The target was a bacterial guanylate kinase, with the sequence: MGKSGKLVVISGPSGAGKSTIVAEVLRRTGAAFSVSATTRKPRPGEQDGREYRFVDRAAFERMIDAGELLEWAEVFGQYYGTPAGPVREALAAGRTVVLDIDVQGGLQVHRAMPDATFVLIVPPSAETLSGRLRGRGTESPESIARRLAQARKEIETAQESGVYNDTIINDDLETAIRNVVRIVNRE

The starting design was a 64-residue minibinder: MTKREEFIALLKVHVEEAEQHPHSYRQLAQYVKRNLEFVDTSAEELGDMSVAEYKALLEALEAQ

Structure prediction before any mutation:
């Protein structure tokens, strides 16, 4: 009898500090990071299997047709996605796996693996953020409202989906990291 | 802040994250795709740009 690992999906709007949090969470927990597949050509200094798994377009499309991706998207004519096989293999070996993807990708993963843990990283509340920005005296109320509206739309999508049951406010970075580490290590 | 200034401020965050965390390139590219009205660079060229080239684009936008 073997214990299965845990899949943790971390998402958040632009400017929430998600990538920094994910990097520290991986370092502190030793969780496996999922290397995304892409049809983009590697740039000088990139290595297959390190930054991305680089595949041609026909191969990626076969992966789509065969259901071999937990999630995927097209960005500027190139595909990006999360191969399901390596994730399932790591989970079967008892490892925790962390995905760093946007909300739309998280919704796809939820359809494929509804038992995964979904964490939303958000900036401080609208009231807190507004108070800080207005206290500096450098921004109009209209500009503040636009920034909040952009972040709020992505947050609302995640919340209305019912998928993201763990929300972490990134007000203090160290506290946010510790809170995500607790979720990752939670039984 | 104008919509353009918001775009530039958040683009700076995405560039910095992708410089430190290369796997975040996808998220940088997705952010720019959602905000194409603020850039003159073609979608084909944007898809081929490195993080360093996105940083140069950011600096050009800041100078305007």
């Amino acid at each position: 009898m073997g214990k299965s690992g845990k899949l943790v999906v971390i998402s958040g709007p632009s400017g929430a500090g998600k990538s920094t949090i994910v990097a520290e969470v991986l370092r502190r927990t030793g969780a496996a990071f999922s290397v995304s597949a892409t049809t983009r050509k590697p740039r000088p200094g990139e290595q297959d299997g390190r930054e991305y798994r680089f595949v041609d377009r026909a191969a990626f499309e076969r992966m789509i047709d065969a259901g071999e991706l937990l999630e995927w998207a097209e960005v500027f004519g190139q595909y990006y996605g999360t191969p399901a096989g390596p994730v399932r293999e790591a989970l079967a070996a008892g490892r925790t796996v962390v995905l760093d993807i946007d909300v739309q990708g998280g919704l796809q993963v939820h359809r494929a693996m509804p038992d995964a843990t979904f964490v939303l990283i958000v900036p401080p509340s609208a009231e807190t953020l507004s108070g800080r920005l207005r206290g500096r005296g450098t921004e109009s109320p209209e500009s503040i409202a636009r920034r909040l509206a952009q972040a709020r739309k992505e947050i609302e999508t995640a919340q209305e989906s019912g998928v993201y049951n763990d929300t972490i406010i990134n007000d203090d970075l160290e506290t946010a990291i510790r809170n995500v580490v607790r979720i990752v290590n939670r039984e | 802040m104008t919509k353009r200034e918001e775009f530039i401020a958040l683009l700076k965050v995405h560039v910095e994250e992708a410089e430190q965390h290369p796997h975040s390139y996808r998220q940088l590219a997705q952010y720019v795709k959602r905000n194409l009205e603020f850039v003159d660079t073609s979608a084909e060229e944007l898809g081929d740009m490195s993080v360093a080239e996105y940083k140069a684009l950011l600096e050009a936008l800041e100078a305007q």

The site spanned several parts of the kinase. The binder's first helix lay against target S14 and R146, and the loop after it met target S19 and T20. The second helix ran past target Y52, E71, Y80 and D100 and, together with the third, surrounded target F76, with target R43 nearby. All structures and outcomes here came from computation, and none was measured. Mutations always refer to the binder, and each variant was built on the current lead, initially the starting design.

The first variant was V32F/L46R/S50G. V32 and L46 both rested against target F76, while S50 grazed target R43. Against the current lead, predicted binding was far weaker, and no reliable pose emerged. A bulky ring and a charged side chain may have spoiled the hydrophobic fit around F76, although the three mutations could not be separated.

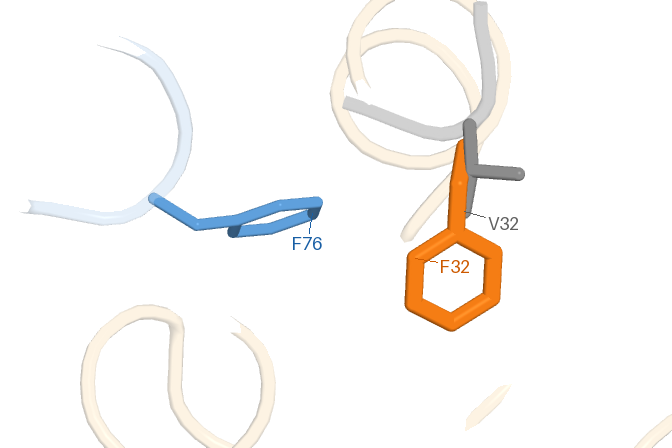
V32F beside target F76, with the old side chain gray, the new one orange and target residues blue. The close-ups each come from a single predicted structure, whose polar contacts are dashed; the text goes by what most predictions agree on, which may be fewer bonds.

In L10M/L46M/G47R, L10 had lain against target S14, L46 against target F76, and G47 only lightly against target R40, R43 and F76. Predicted affinity fell. M10 added contacts with target R147 and Q150, and M46 stayed on F76. R47 hydrogen-bonded to the backbone of target G77 but came close to target R57. That repulsion may have outweighed the gains, as may the loss of a hydrogen bond from the binder's M1 backbone to target R146.

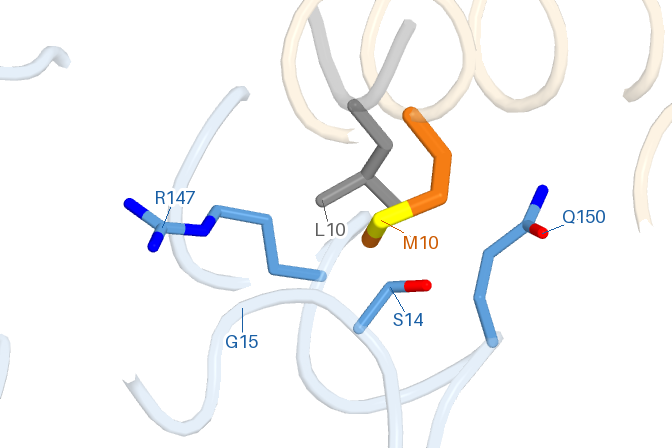
L10M with target S14, G15, R147 and Q150.

A29I/D48W/S50K changed A29, which touched target F76, D48, whose backbone hydrogen-bonded to target R43, and S50, at the edge of R43. Computed affinity turned out much lower, with no dependable placement of the binder. Removing an acid and adding a lysine beside an arginine probably made the charges less compatible, and the larger residues at 29 and 48 may not have fitted.

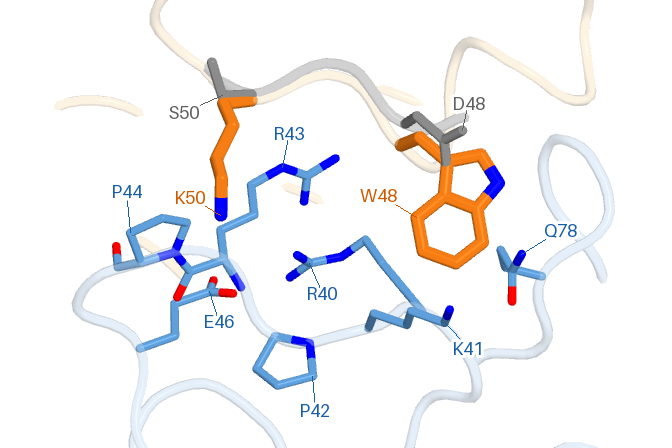
D48W and S50K, laid onto the earlier design's pose, near target R40, R43, E46 and Q78.

H21F replaced a loop histidine that sat against target S19 and T20. The prediction was an improved binder, and it became the current lead. F21 kept those contacts and also reached target A23. A nonpolar ring likely covered this patch of small side chains better, without burying histidine's polar nitrogens.

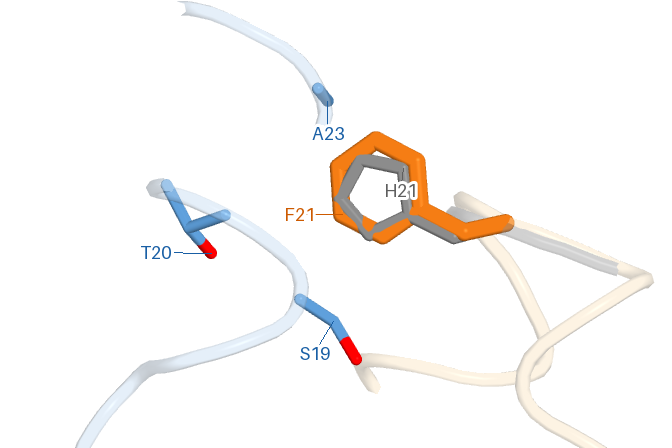
H21F with target S19, T20 and A23.

Next came A9E/Y25L/K33Q. A9 had no lasting target contact. Y25 lay against target R40, R43 and Y80 and hydrogen-bonded to R43, while K33 touched target V75 and F76 and bonded to the backbone of target E74. The variant was predicted to bind better, and all three mutations were carried forward. L25 settled against target R40 and Y52, Q33 stayed on V75 and F76, and E9 lay near the like-charged target E139. Elsewhere, binder D48 gained a hydrogen bond to target Q78 and binder S50 moved against R43, although binder Q27 and M49 lost hydrogen bonds. Repacking around the smaller leucine may have helped, but no mutation could be credited alone.

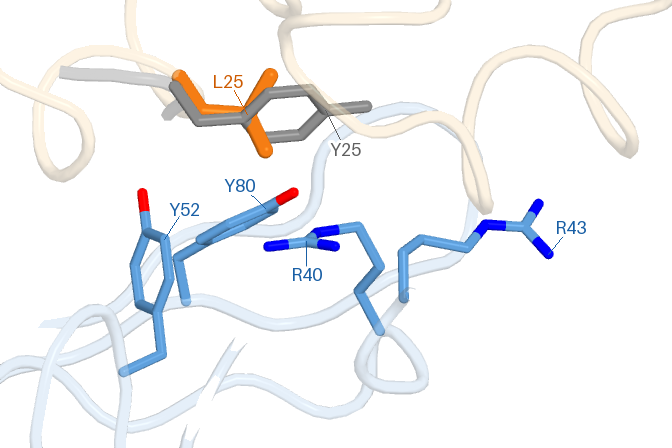
Y25L with target R40, R43, Y52 and Y80.

Q27D/Q30R/A43P altered Q27, now only brushing target K18 and D100 to D102, along with Q30 on target V75 and A43 on target F76. Predicted binding was about equivalent to that of the current lead, which was kept. D27 sat near the like-charged D102, R30 made only glancing contact around V75, and P43 stayed on F76. Either each change mattered little or their effects cancelled.

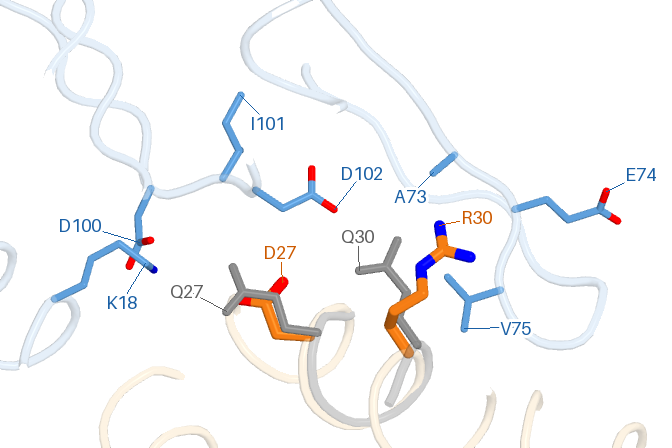
Q30R and Q27D with target K18, A73 to V75 and D100 to D102.

In E6S/E17L/L36M, E6 had touched target S143 and formed a salt bridge with target R146. E17 had no regular partner, and L36 lay on target F76. Modelled affinity fell sharply, and the binder shifted. M36 kept F76 and L17 met target S19, but S6 only skimmed target E139. Binder H14 lost its hydrogen bond to target S14, and binder F21 left S19 and T20. Losing the salt bridge may have loosened the first helix, or L17 may have displaced F21.

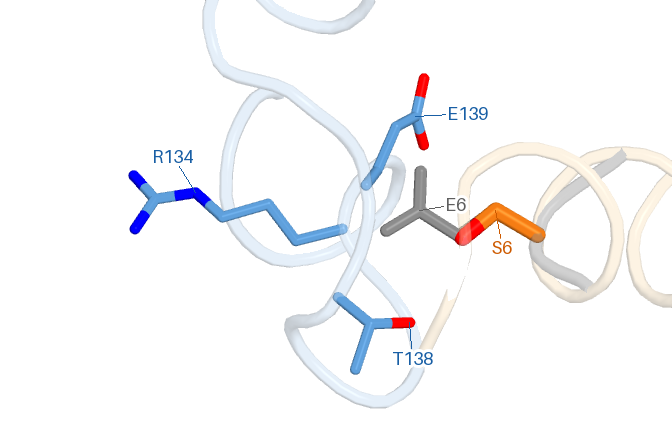
E6S, with the old binder laid onto the new pose, near target R134, T138 and E139.

Q33E put a charge on a residue lying against target V75 and F76. Predicted affinity was essentially unchanged, so Q33 was kept. E33 preserved both contacts and added a hydrogen bond to the F76 backbone. The two side chains have nearly the same shape, and the new bond may only have repaid the cost of stripping water from a carboxylate.

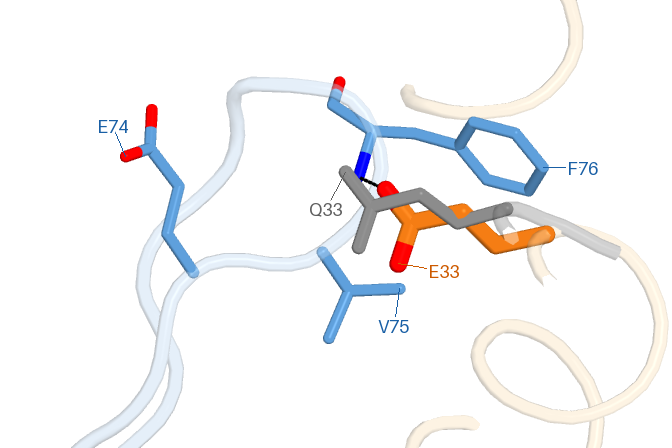
Q33E with target E74, V75 and F76.

E9H/R26M/Q33V changed E9, near target E139, Q33, on target V75 and F76, and R26. That arginine formed a salt bridge with target E71, lay against target Y80 and made a backbone hydrogen bond to target Y52. The predicted verdict was a badly impaired binder with no trustworthy pose. Methionine cannot pair with E71, which made R26M the likeliest cause, though it was not tested alone.

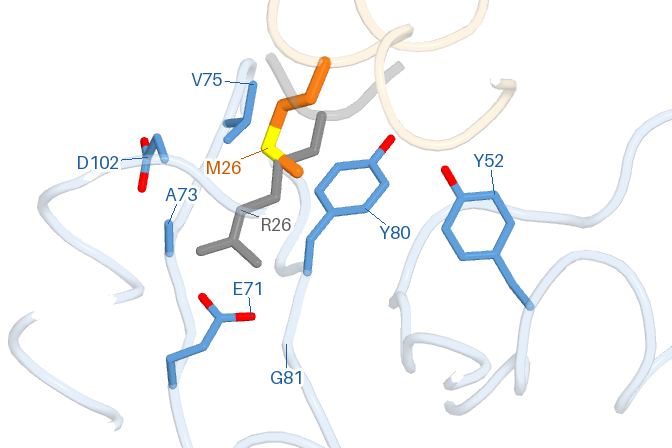
R26M with target Y52, E71, V75, Y80 and neighboring residues.

In F21Y/A29G/E53K, F21 had covered target S19, T20 and A23, A29 had touched target F76, and E53 had formed a salt bridge with target R43. The variant was predicted to bind far worse. Y21 kept the phenylalanine's contacts, but G29 hardly reached F76 and K53 had no stable partner. Binder D48 also lost its bond to target Q78. The charge reversal and a helix-weakening glycine seemed likelier causes than the added hydroxyl.

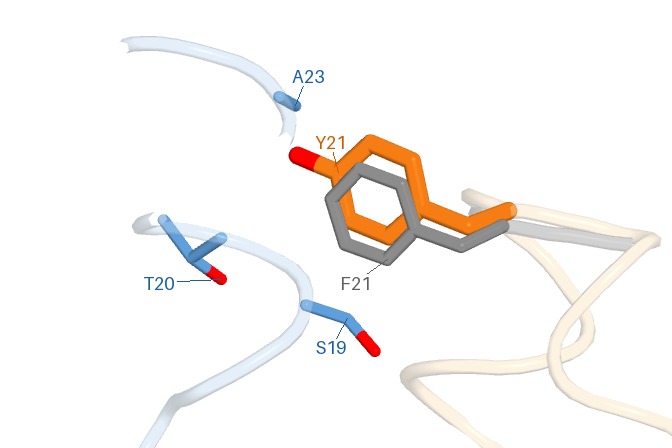
F21Y with target S19, T20 and A23.

F21W/A29G/Y54R again changed F21, on target S19, T20 and A23, and A29, on target F76, this time with Y54, which only grazed F76. Predicted binding was much weaker than for the current lead, and no pose was convincing. Tryptophan may have been too large, but the glycine or the loss of Y54 could equally have been responsible.

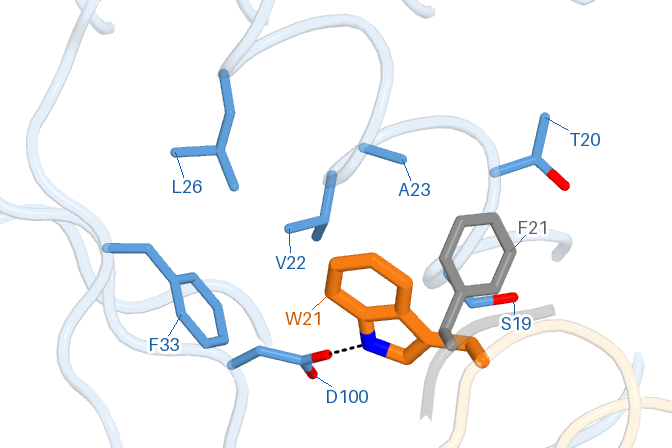
F21W with target S19, T20, A23 and surrounding residues.

For L10E/E17Y/P22R, L10 had been in light contact with target R147 and Q150, E17 had no consistent contact, and P22 lay against target E51. Expected affinity dropped steeply, and the binder moved. Y17 met target V22, A23 and L26, R22 met target R50, and E10 found no partner. Binder H14 again lost its bond to target S14, and binder F21 again left target S19 and T20. Both shifted variants had a hydrophobic residue at 17, suggesting that it competed with F21 for the same target helix.

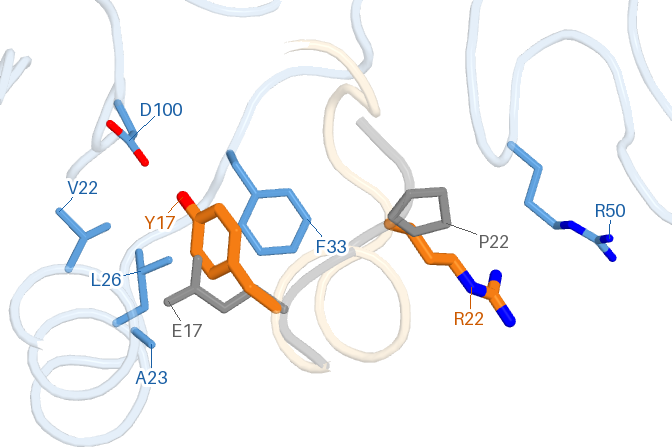
P22R and E17Y, with the old binder laid onto the new pose, near target V22, A23, L26 and R50.

L25N/V32F/E53L replaced L25, on target R40 and Y52, V32, on target F76, and E53, the salt-bridge partner of target R43. Computed affinity came out far lower, without a reliable pose. Each change was a plausible cause: asparagine offered less nonpolar surface, phenylalanine could crowd F76, and leucine could not pair with R43.

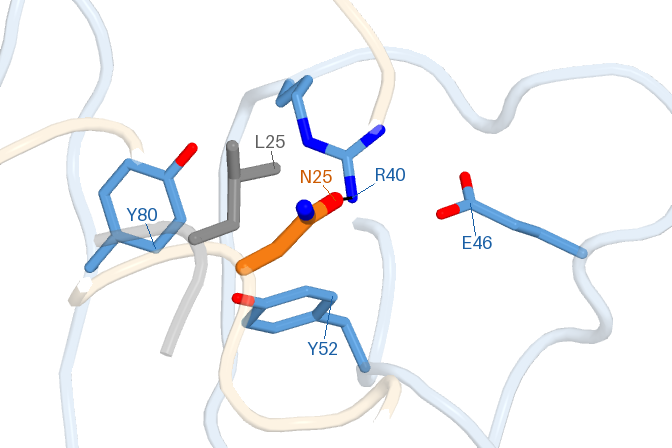
L25N with target R40, E46, Y52 and Y80.

Y54Q changed a fourth-helix tyrosine that made only marginal contact with target F76. The prediction was a severely impaired binder that could not be placed with confidence. So small a contact did not explain this. The ring may instead have supported the binder's own core, holding the helices around F76 in position.

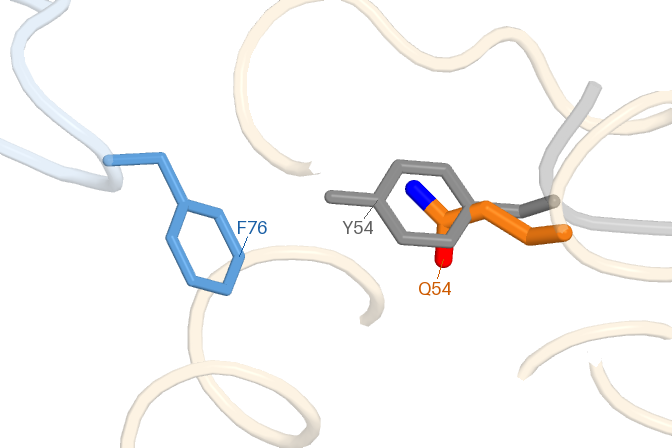
Y54Q beside target F76.

In L10M/A43P/S50D, L10 had brushed target R147 and Q150, A43 had rested on target F76, and S50 on target R43. The variant was predicted to bind better and became the current lead. M10 lay against R147, P43 kept F76, and D50 kept R43. Binder E9 gained a hydrogen bond to target S143, and binder E17 one to the backbone of target G15. An acid beside R43 plausibly helped, though no salt bridge appeared. L10M and A43P had each occurred in a variant that brought no gain, so the benefit could have come from S50D or from the combination.

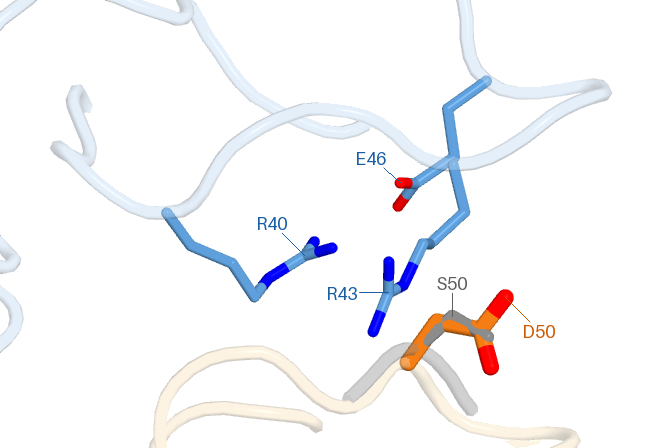
S50D with target R40, R43 and E46.

P22L/A29D/G47L changed P22, on target E51, A29, now just skimming target V75 and F76, and G47, lightly touching target R40, F76 and Q78. Against the current lead, predicted binding was far weaker, with no credible pose. Aspartate would have put a charge beside a hydrophobic patch, and replacing proline and glycine may have disturbed the local backbone.

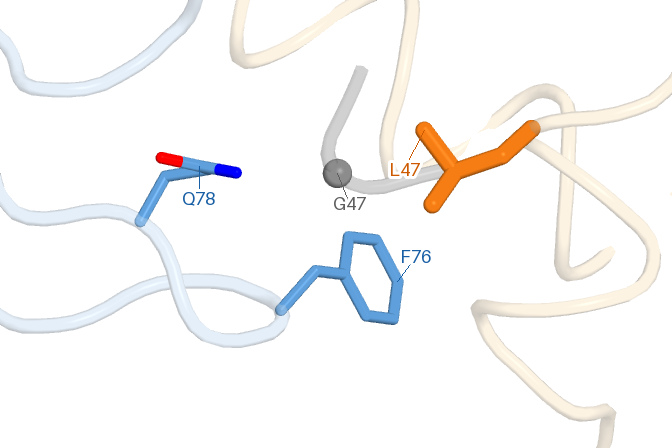
G47L, laid onto the earlier design's pose, near target F76 and Q78.

K3D reversed the charge of a first-helix residue with no persistent target contact. Predicted affinity stayed about level, and the current lead was kept. D3 found no partner either. Binder M1 and E9 lost their contacts with target S143, and binder M10 its contact with target R147, which suggested that these were peripheral.

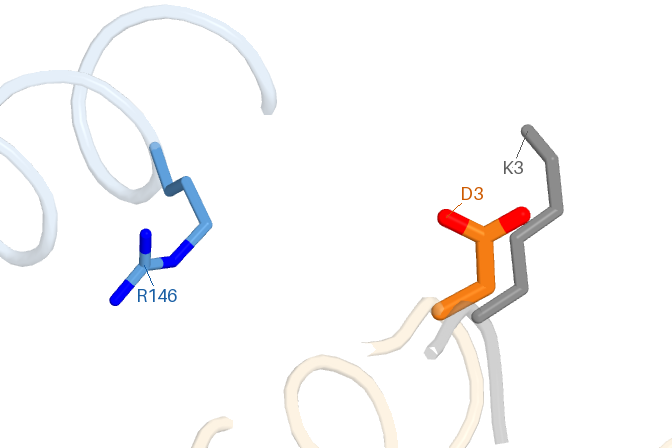
K3D with target R146.

The best design overall carried A9E/L10M/H21F/Y25L/K33Q/A43P/S50D. It had a confidently modelled interface and was predicted to bind far better than the starting design.

Its sequence was: MTKREEFIEMLKVHVEEAEQFPHSLRQLAQYVQRNLEFVDTSPEELGDMDVAEYKALLEALEAQ

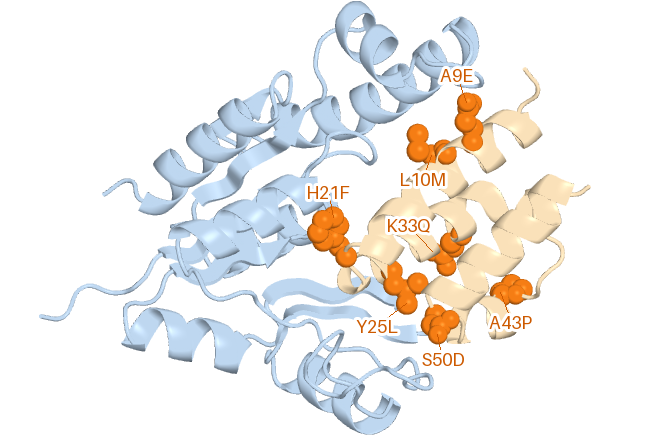
The whole final complex, with the target pale blue, the binder pale orange and side chains that differ from the start as orange spheres.

The predictions favored a snug, largely nonpolar cradle for target F76, built from binder V32, L36, P43 and L46, with Q30 and Q33 against target V75. Glutamate also served at 33. Y54 mattered despite its slight contact, and every variant that replaced A29 or introduced F32 fared much worse, although those changes never came alone. On target S19, T20 and A23, phenylalanine at binder position 21 gave the only gain traceable to a single mutation.

Around these patches, the predictions favored complementary charges: binder R26 for target E71, binder E6 for target R146, and the acidic binder residues D48, D50 and E53 near target R43. Binder L25 lay against target R40 and Y52, while binder H14, H23 and S24, never mutated, hydrogen-bonded to target S14, D100 and S19, respectively. Chiefly on the evidence of combined mutations, the changes to avoid were positive charges at binder positions 47, 50 and 53, hydrophobic residues at 17, added bulk or charge inside the F76 cradle, and removal of the salt bridges.